Biochemist: This site mixes charges, amides and greasy side chains across helices and loops, so an antibody must replace the water around the polar groups while covering the nonpolar ones. What are the molecules?

Structural biologist: The target is a putative effector protein from Ceratobasidium, possibly just one domain of it. The structures are computed, so every effect on binding is a prediction rather than a measurement.

Biochemist: The target sequence is: MKSFALALTTALTIFQLSFAAPAPVVNIRDCPSIPSTADPAIRDQVYRITQSRGVTAKVLLATFETAWIESHVNNLPCGDQDSIGVFQQRPSQGWGSYDQIMNVDYSTNKVCH

The starting antibody Fv, numbered sequentially along each chain, is: VH: QVQLQESGAEVMKPGASVKISCKATGYTFTEYTIEWVKQRPGHGLEWIGEIEPRDGDTYYNEKFKGKATFTADTSSNTAYMQLSSLTSEDSAVYYCARTSLFDFYWGQGTTLTVSS VL: DIELTQSPATLSVTPGDSVSLSCRASQSVSNGLHWYQQKSHESPRLLIKYASILLSGIPSRFSGSGSGTDFTLSINSVETEDFGMYFCQQGNSNPKTFGGGTKLEIK

Predicted complex (target, then binder):
């Protein structure tokens, strides 16, 4: 389990949230590489959205741990099978359309419930 | 094969309401969102919002909240946008669109003219 | 709202010239920037998604680059069918927004 301490502001402790699902295969381009560091703009956007929803510290932590594990907090238009975005959500698993998932406001709201 | 067919041009008086339709064919209607876009000459393109046809969930640009209302009828594979309290500022071409990671489809556009 | 500023407003070129169109965002949109072409009396046509991914059926003379706030659409050796309007659009944050457009016209 990777810590989000390096990717977070000083205020938060995050519990791991893993998200994995089987799915029908679609023709998504494999990622040629995943950045080794978080995108600061995506990190800040995810933080603002989770704060606007008034989530608990546990949910905030889980959200960032998922973002780190799945994409290193980058908005990837690629991934395994039909996974895409910061949280590697899958349209075939009911997370939304491709364009919705690539909208970080949408995808963050979905992962926070 | 994917096609979005919009309803015909409309001429309306100020204060009226209008309902523009967008009939989808060639794909599973409930699997994709329908987005609505406004285009005025010289003012570019404005995203009005989107609807998820499966459950009727809607997402509006705040600028159009109270102006536009989206609905979808899954039995006829048709999305609708109603515009209320029309003014001359509502005169525009309105597009419905279905976009995805690999492609996009736009309707042919519906011209709305609001004049007294 | 994220404002997209396109420049130049108009670009006059001769077929065969290579051109670059600029789109600048008021805050980072990461890779969530898309490019559309619109010819007179037609619906927009998507050329490039996520800054640099060329859609199927779009000629290879089109390419996109950039990330964050500064994006470029390049056309290598402009052809007569390329004249028209070009819009950038961000889909990273709500509300989705479009740039004001660049008109590509024959000199």
């Amino acid at each position: 389990m990777k810590s989000f301490a390096l990717a977070l502001t000083t205020a938060l402790t995050i519990f791991q949230l893993s998200f994995a699902a089987p799915a029908p295969v679609v023709n998504i381009r494999d990622c040629p590489s995943i950045p080794s560091t978080a995108d600061p703009a995506i990190r800040d956007q995810v933080y603002r959205i989770t704060q606007s929803r008034g989530v608990t510290a546990k949910v905030l932590l889980a959200t960032f741990e998922t973002a780190w594990i799945e994409s290193h907090v980058n908005n990837l238009p690629c991934g395994d099978q039909d996974s895409i975005g910061v949280f590697q959500q899958r349209p075939s698993q009911g997370w939304g359309s491709y364009d919705q998932i690539m909208n970080v406001d949408y995808s963050t709201n979905k992962v926070c419930h | 094969q994917v096609q979005l067919q919009e309803s015909g041009a409309e001429v309306m008086k100020p204060g009226a309401s209008v309902k523009i339709s967008c009939k989808a064919t060639g794909y599973t209607f409930t699997e994709y969102t329908i987005e609505w876009v406004k285009q005025r000459p010289g003012h570019g393109l404005e995203w009005i919002g989107e609807i998820e046809p499966r459950d009727g969930d809607t997402y509006y640009n705040e600028k159009f909240k109270g102006k536009a209302t989206f609905t979808a009828d899954t039995s006829s594979n048709t999305a609708y946008m109603q515009l209320s309290s029309l003014t001359s500022e509502d005169s525009a071409v309105y597009y419905c669109a279905r976009t995805s990671l690999f492609d996009f489809y736009w309707g042919q556009g519906t011209t709305l003219t609001v004049s007294s | 709202d994220i404002e997209l500023t396109q420049s130049p407003a108009t670009l006059s070129v001769t077929p065969g010239d290579s051109v670059s169109l600029s789109c600048r965002a008021s805050q980072s949109v990461s890779n969530g920037l898309h490019w559309y072409q619109q010819k007179s009396h037609e619906s927009p046509r998507l050329l490039i998604k996520y800054a640099s991914i060329l859609l199927s059926g779009i000629p290879s003379r089109f390419s996109g680059s950039g990330s964050g706030t500064d994006f470029t659409l390049s056309i290598n050796s402009v052809e007569t069918e390329d004249f028209g309007m070009y819009f950038c659009q961000q889909g990273n944050s709500n509300p989705k927004t479009f740039g004001g457009g660049t008109k590509l016209e024959i000199k």

What happens with heavy-chain Leu101→Ala + light-chain Gly91→Glu?

Structural biologist: Leu101, in CDR-H3, rests against target Tyr98, and the backbone of Gly91, in CDR-L3, hydrogen-bonds to target Asn103. The design ranks worse than the start. No reliable binding arrangement emerges; lost nonpolar surface or crowding by glutamate could be responsible.

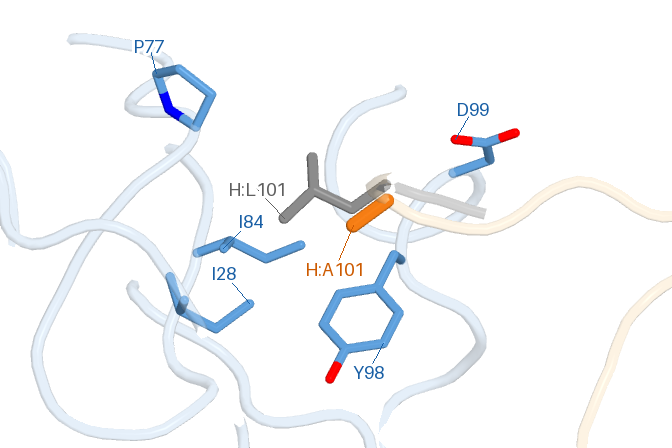
Heavy-chain Leu101→Ala, overlaid on the earlier pose near target Tyr98 and Asp99, with the old side chain gray, the new one orange and target residues blue. The close-ups each come from a single predicted structure, whose polar contacts are dashed; some don't hold up in repeat predictions, and the text doesn't count them.

Biochemist: And heavy-chain Phe102→Met + light-chain Tyr50→Asp + light-chain Lys96→His?

Structural biologist: Phe102 touches target Ile28, and Lys96 grazes target Asp99 and Asn103. Tyr50, in CDR-L2, lies against target Pro77 and Met102 and hydrogen-bonds to Asp99. This scores below the start. Its placement is uncertain, but trading a hydrogen-bond donor for an acid beside Asp99 could cause repulsion.

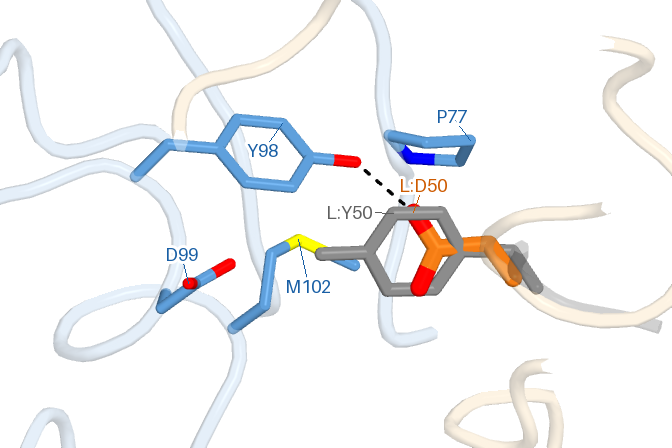
Light-chain Tyr50→Asp with target Pro77, Tyr98, Asp99 and Met102.

Biochemist: What about heavy-chain Thr33→Pro + Thr99→Ser?

Structural biologist: Thr33, in CDR-H1, contacts target Gln100, while Thr99, in CDR-H3, hydrogen-bonds to target Asp99. The pair ranks far better and becomes the running best. Proline touches both Ser97 and Gln100 on the target, and serine keeps the hydrogen bond. Light-chain Tyr50 trades target Pro77 for Tyr98, light-chain Ser30 leaves target Ile42, and heavy-chain Glu35 no longer sits close to target Asp99. A snugger fit with less repulsion may explain the gain, though neither swap is isolated.

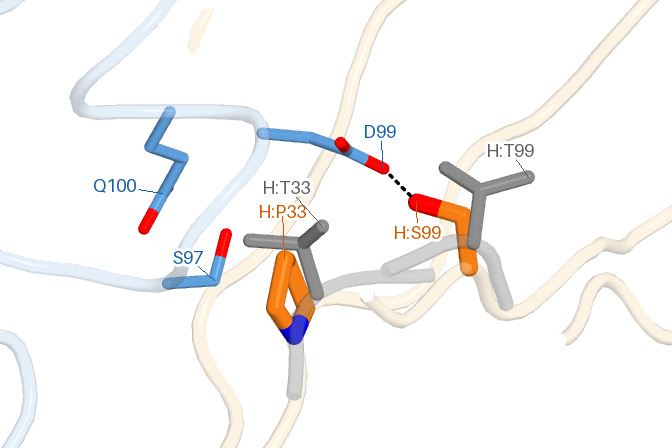
Heavy-chain Thr33→Pro + Thr99→Ser with target Ser97, Asp99 and Gln100.

Biochemist: From there, how does heavy-chain Leu101→Phe + light-chain Ser28→Thr fare?

Structural biologist: Leu101 now meets target Val26, Ile28 and Tyr98, and Ser28, in CDR-L1, skims target Ala41. The change is expected to hurt. Threonine makes fuller contact with Ala41, but phenylalanine loses Ile28 while keeping the other two. Perhaps a flat ring fits this patch less well.

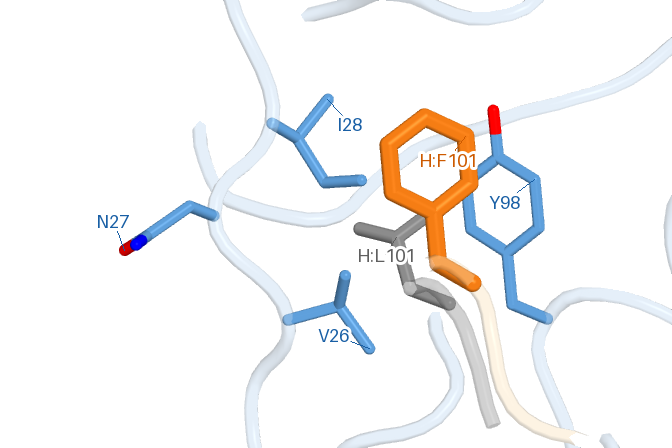
Heavy-chain Leu101→Phe with target Val26, Ile28 and Tyr98.

Biochemist: Take heavy-chain Leu101→Pro + light-chain Lys49→Pro + light-chain Asn92→Gly.

Structural biologist: Leu101 covers that same patch, and framework Lys49 forms a salt bridge with target Asp99. Asn92, in CDR-L3, hydrogen-bonds to target Gln45 through both side chain and backbone, and pairs backbones with target Val104. The design scores far below the running best. The complex cannot be modelled with confidence. A charge and an amide are gone, and the prolines may distort the backbone.

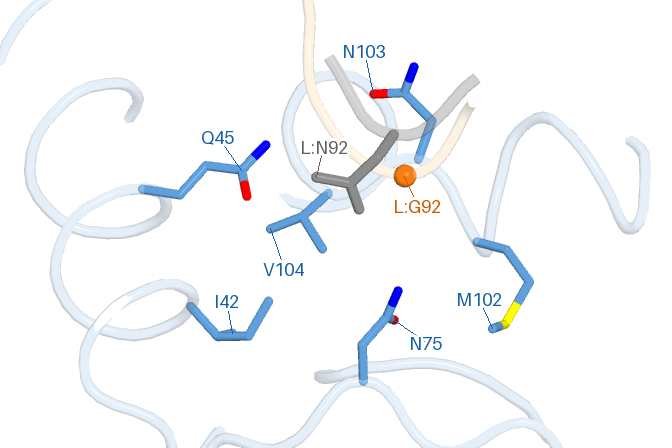
Light-chain Asn92→Gly with target Gln45, Asn103 and Val104.

Biochemist: What of heavy-chain Phe102→Leu + light-chain Asn31→Ser + light-chain Asn92→Asp?

Structural biologist: Phe102 brushes target Val26, Asn31 lightly touches target Asn75, Pro77 and Met102, and Asn92 holds target Gln45 and Val104. This ranks worse. Leucine and serine make no lasting contact, and aspartate keeps only the backbone bond to Val104. Losing Gln45 is a plausible cause, since aspartate lacks the amide's hydrogen-bond donor.

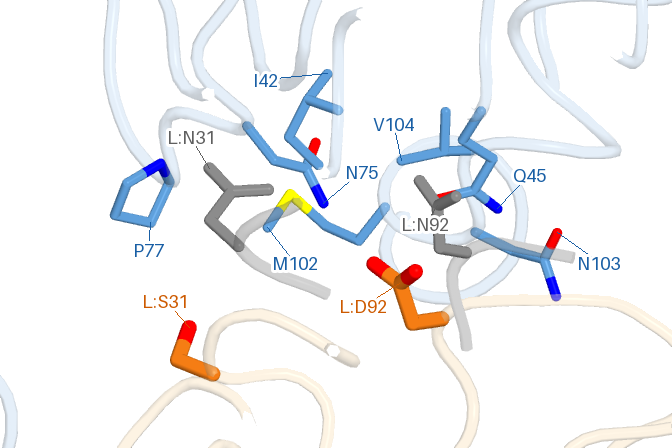
Light-chain Asn92→Asp + Asn31→Ser with target Gln45, Asn75, Pro77 and Val104.

Biochemist: And heavy-chain Glu50→Arg + heavy-chain Asp103→Tyr + light-chain Gly91→Thr?

Structural biologist: Glu50, in CDR-H2, hydrogen-bonds to target Gln100, Asp103 has no regular partner on the target, and Gly91 bonds through its backbone to target Asn103. The combination is expected to hurt badly. No dependable pose results. Arginine replaces an acceptor with a long cation, and threonine may crowd the glycine's position, but the effects cannot be separated.

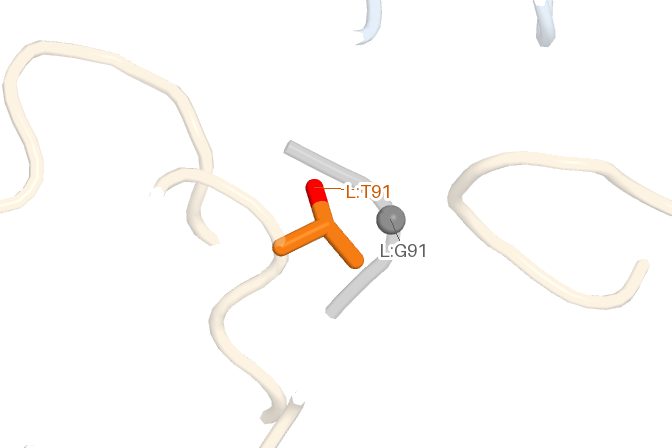
Light-chain Gly91→Thr, with no target residue near enough to be drawn.

Biochemist: How about heavy-chain Asp57→Glu + heavy-chain Asp103→Glu + light-chain Ala51→Val?

Structural biologist: None of the three original residues consistently touches the target. The design scores above the running best and takes its place. Glu57, in CDR-H2, forms a salt bridge with target Lys110, while the other two remain out of contact. One extra methylene probably brings the acid within reach, although the credit belongs to the set.

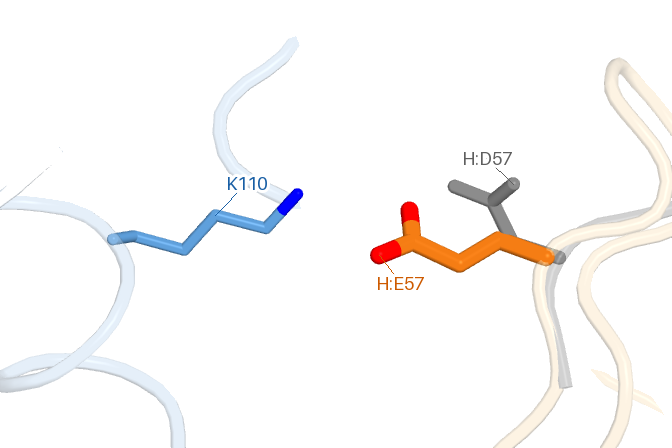
Heavy-chain Asp57→Glu with target Lys110.

Biochemist: On that background, what does heavy-chain Glu50→Asn + light-chain Ser93→Asp do?

Structural biologist: Glu50 hydrogen-bonds to target Gln100, and Ser93, in CDR-L3, to target Gln45. It ranks far worse. The prediction settles on no trustworthy arrangement. Asparagine may be too short for Gln100, and aspartate removes a hydroxyl while adding charge near target Asp105.

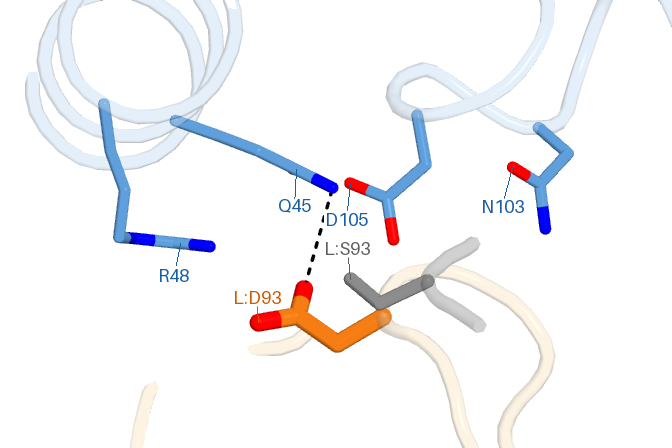
Light-chain Ser93→Asp with target Gln45, Arg48, Asn103 and Asp105.

Biochemist: Consider light-chain Tyr50→Ser + Ser52→Pro.

Structural biologist: Tyr50 lies against target Tyr98 and Met102 and hydrogen-bonds to target Asp99; Ser52 stays clear. These swaps are expected to hurt. Ser50 only grazes Tyr98, and proline adds no contact. Light-chain Asn31 loses a bond to the backbone of target Asn75, and heavy-chain Glu35 approaches target Asp99 again. A hydroxyl seems insufficient without the ring that positions it.

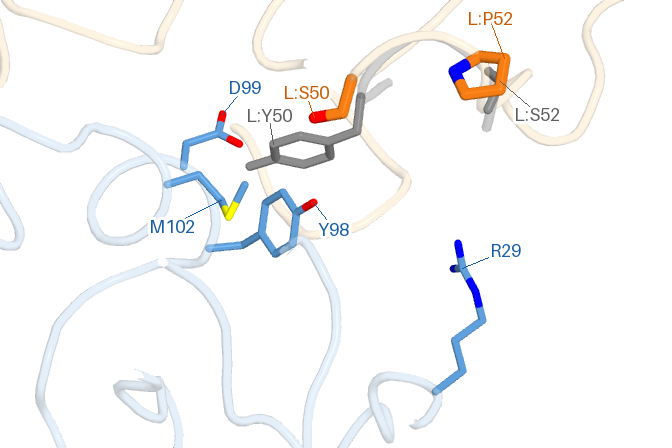
Light-chain Tyr50→Ser + Ser52→Pro with target Tyr98, Asp99 and Met102.

Biochemist: What about heavy-chain Pro33→Thr + Glu52→Tyr + Glu103→Asp?

Structural biologist: Pro33 touches target Ser97 and Gln100, Glu52 in CDR-H2 hydrogen-bonds to target Gln100 and Tyr106, and Glu103 is away from the target. The design ranks about level, so the running best stays. The antibody repositions: Thr33 keeps only Gln100, Tyr52 covers target Gly96, Ser97 and Gln100, and heavy-chain Tyr32 meets target Tyr98. Heavy-chain Glu50 and Tyr59 lose their partners, as does light-chain Lys49, while heavy-chain Glu35 and Glu50 sit near target Asp99. The new packing may offset those costs.

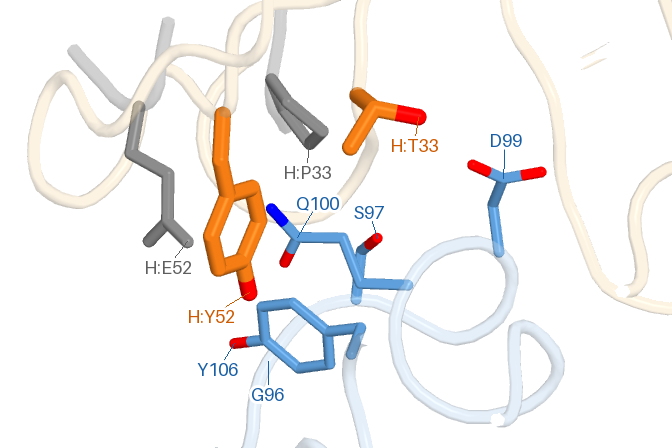
Heavy-chain Glu52→Tyr + Pro33→Thr with target Gly96, Ser97, Gln100 and Tyr106.

Biochemist: And heavy-chain Tyr59→Phe + light-chain Tyr50→Trp?

Structural biologist: Tyr59, in CDR-H2, leans on target Tyr106, and Tyr50 engages target Tyr98, Asp99 and Met102. This scores below the running best. Phenylalanine preserves its contact, but tryptophan retains only Met102. Light-chain Ser30 gains target Asp39 and Ile42, whereas heavy-chain Glu52 loses target Tyr106 and heavy-chain Glu35 nears target Asp99. As with serine, the light-chain tyrosine's combination of ring and hydroxyl seems hard to replace.

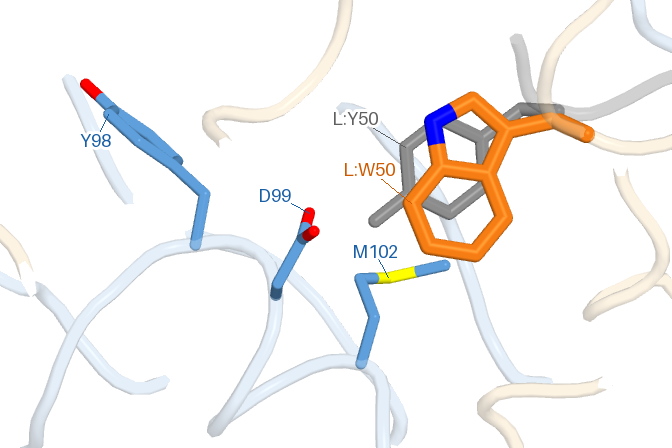
Light-chain Tyr50→Trp with target Tyr98, Asp99 and Met102.

Biochemist: How does heavy-chain Leu101→Val + light-chain Ser52→Leu + light-chain Leu54→Phe compare?

Structural biologist: Leu101 contacts target Tyr98, and the two CDR-L2 residues make no sustained contact. It ranks worse. Valine still touches Tyr98 and the others remain apart from the target, so the contacts do not explain the drop.

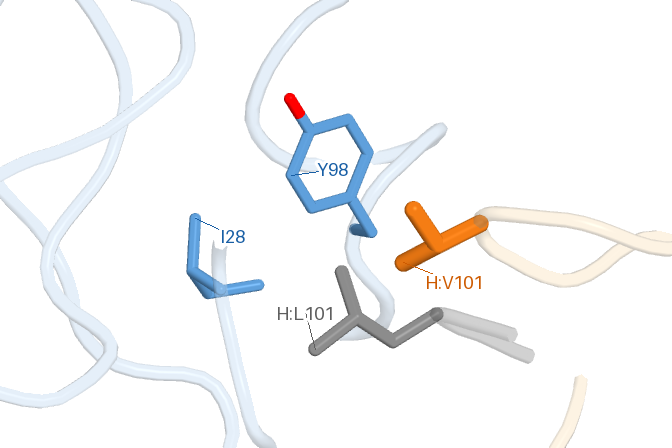
Heavy-chain Leu101→Val with target Ile28 and Tyr98.

Biochemist: What happens with heavy-chain Glu52→Asp + Glu103→Asp?

Structural biologist: Glu52 bonds to target Gln100 and Tyr106, while Glu103 has no target partner. The score is essentially unchanged, and the swaps are not kept. Asp52 merely brushes Gln100 and Asp103 stays out of contact, suggesting that those two hydrogen bonds contribute little overall.

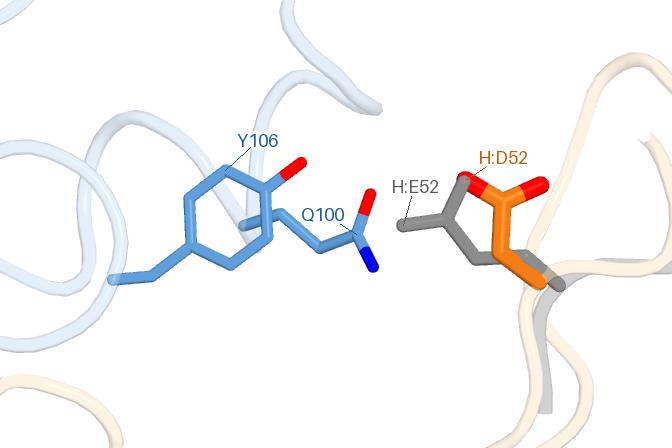
Heavy-chain Glu52→Asp with target Gln100 and Tyr106.

Biochemist: And heavy-chain Glu52→Asp + heavy-chain Phe104→Arg + light-chain Ile53→Leu?

Structural biologist: Glu52 has those same two bonds; Phe104 in CDR-H3 and Ile53 in CDR-L2 lie off the interface. This set is expected to help and becomes the running best. Asp52 again just brushes target Gln100, the other two gain no contacts, and heavy-chain Ser99 loses its bond to target Asp99. The contacts offer no explanation. Since the previous design with Asp52 is level, an indirect effect of arginine or leucine is possible.

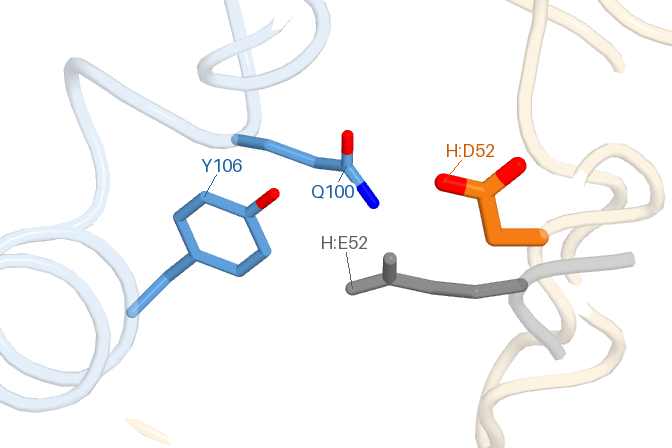
Heavy-chain Glu52→Asp beside target Gln100 and Tyr106.

Biochemist: Building on that, what about heavy-chain Leu101→Met + light-chain Asn92→Glu?

Structural biologist: Leu101 sits against target Tyr98, and Asn92 bonds to target Gln45 and Val104. The pair scores below the running best. The antibody moves, and methionine reaches target Ile28 as well as Tyr98. Glutamate keeps the backbone bond to Val104 and rests against it, but both it and light-chain Ser93 lose target Gln45. That echoes the aspartate design, suggesting an acid is a poor partner here.

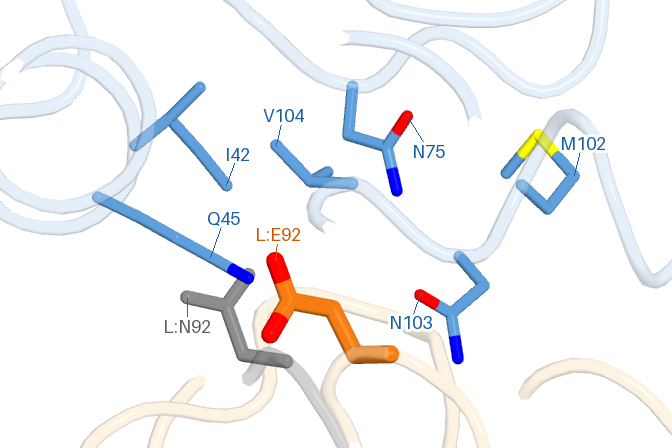
Light-chain Asn92→Glu with target Gln45, Asn103 and Val104.

Biochemist: What of heavy-chain Ser99→Lys + light-chain Lys49→Asn + light-chain Lys96→Ser?

Structural biologist: Ser99 lightly touches target Asp99, Lys49 forms a salt bridge with it, and Lys96 skims target Asn103. The design ranks far worse. The new lysine presses against Asp99 without forming a salt bridge, and both light-chain replacements lose contact. A nearby positive charge apparently cannot stand in for a well-placed one, though all three swaps may contribute.

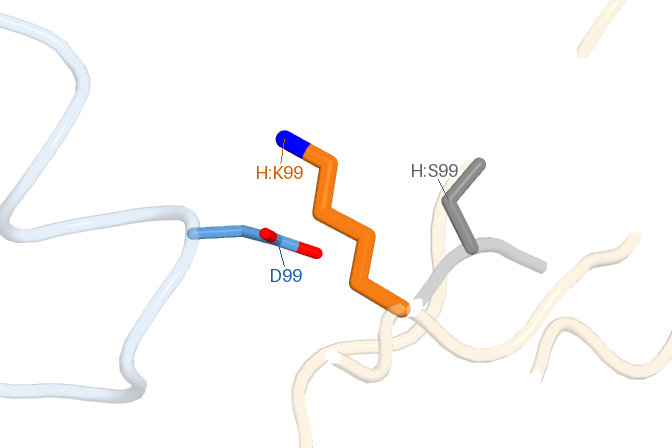
Heavy-chain Ser99→Lys with target Asp99.

Biochemist: Which design comes out best overall?

Structural biologist: The one carrying heavy-chain Thr33→Pro + Glu52→Asp + Asp57→Glu + Thr99→Ser + Asp103→Glu + Phe104→Arg and light-chain Ala51→Val + Ile53→Leu. It ranks far better than the start, with moderate confidence in its predicted interface.

Its sequence is: VH: QVQLQESGAEVMKPGASVKISCKATGYTFTEYPIEWVKQRPGHGLEWIGEIDPRDGETYYNEKFKGKATFTADTSSNTAYMQLSSLTSEDSAVYYCARSSLFERYWGQGTTLTVSS VL: DIELTQSPATLSVTPGDSVSLSCRASQSVSNGLHWYQQKSHESPRLLIKYVSLLLSGIPSRFSGSGSGTDFTLSINSVETEDFGMYFCQQGNSNPKTFGGGTKLEIK

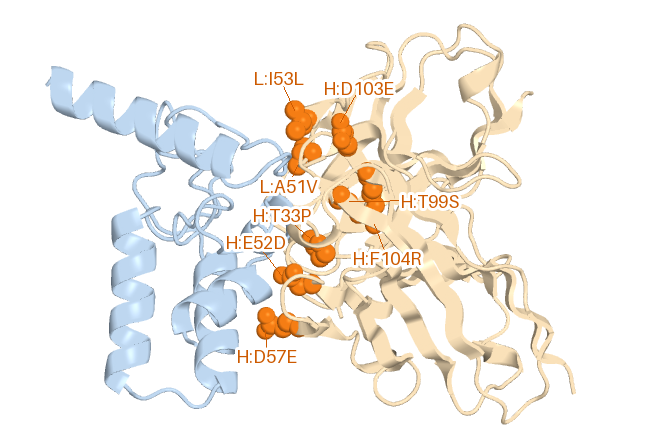
The whole final complex, with the target pale blue, the antibody pale orange and side chains that differ from the start as orange spheres.

Biochemist: So what does this target want from a binder?

Structural biologist: Around target Tyr98, Asp99 and Met102, the predictions favor light-chain Lys49 for the salt bridge, light-chain Tyr50 for its ring and hydroxyl, and a leucine at heavy-chain 101. Near target Ser97 and Gln100, they favor compact heavy-chain Pro33, which arrives together with Ser99, and heavy-chain Glu50 as an acceptor. An aromatic ring at heavy-chain 59 meets target Tyr106, and the longer acid at heavy-chain 57 reaches target Lys110. Heavy-chain 52 appears more tolerant.

Light-chain Gly91, Asn92, Ser93 and Asn94 supply a neutral hydrogen-bond network, much of it through backbone, to target Gln45, Asn103, Val104 and Asp105. Because the swaps come in groups, individual preferences remain inferences. Still, the predictions argue against putting acids at light-chain 91 to 93, crowding target Asp99 with negative charge, or giving up its lysine and tyrosine partners.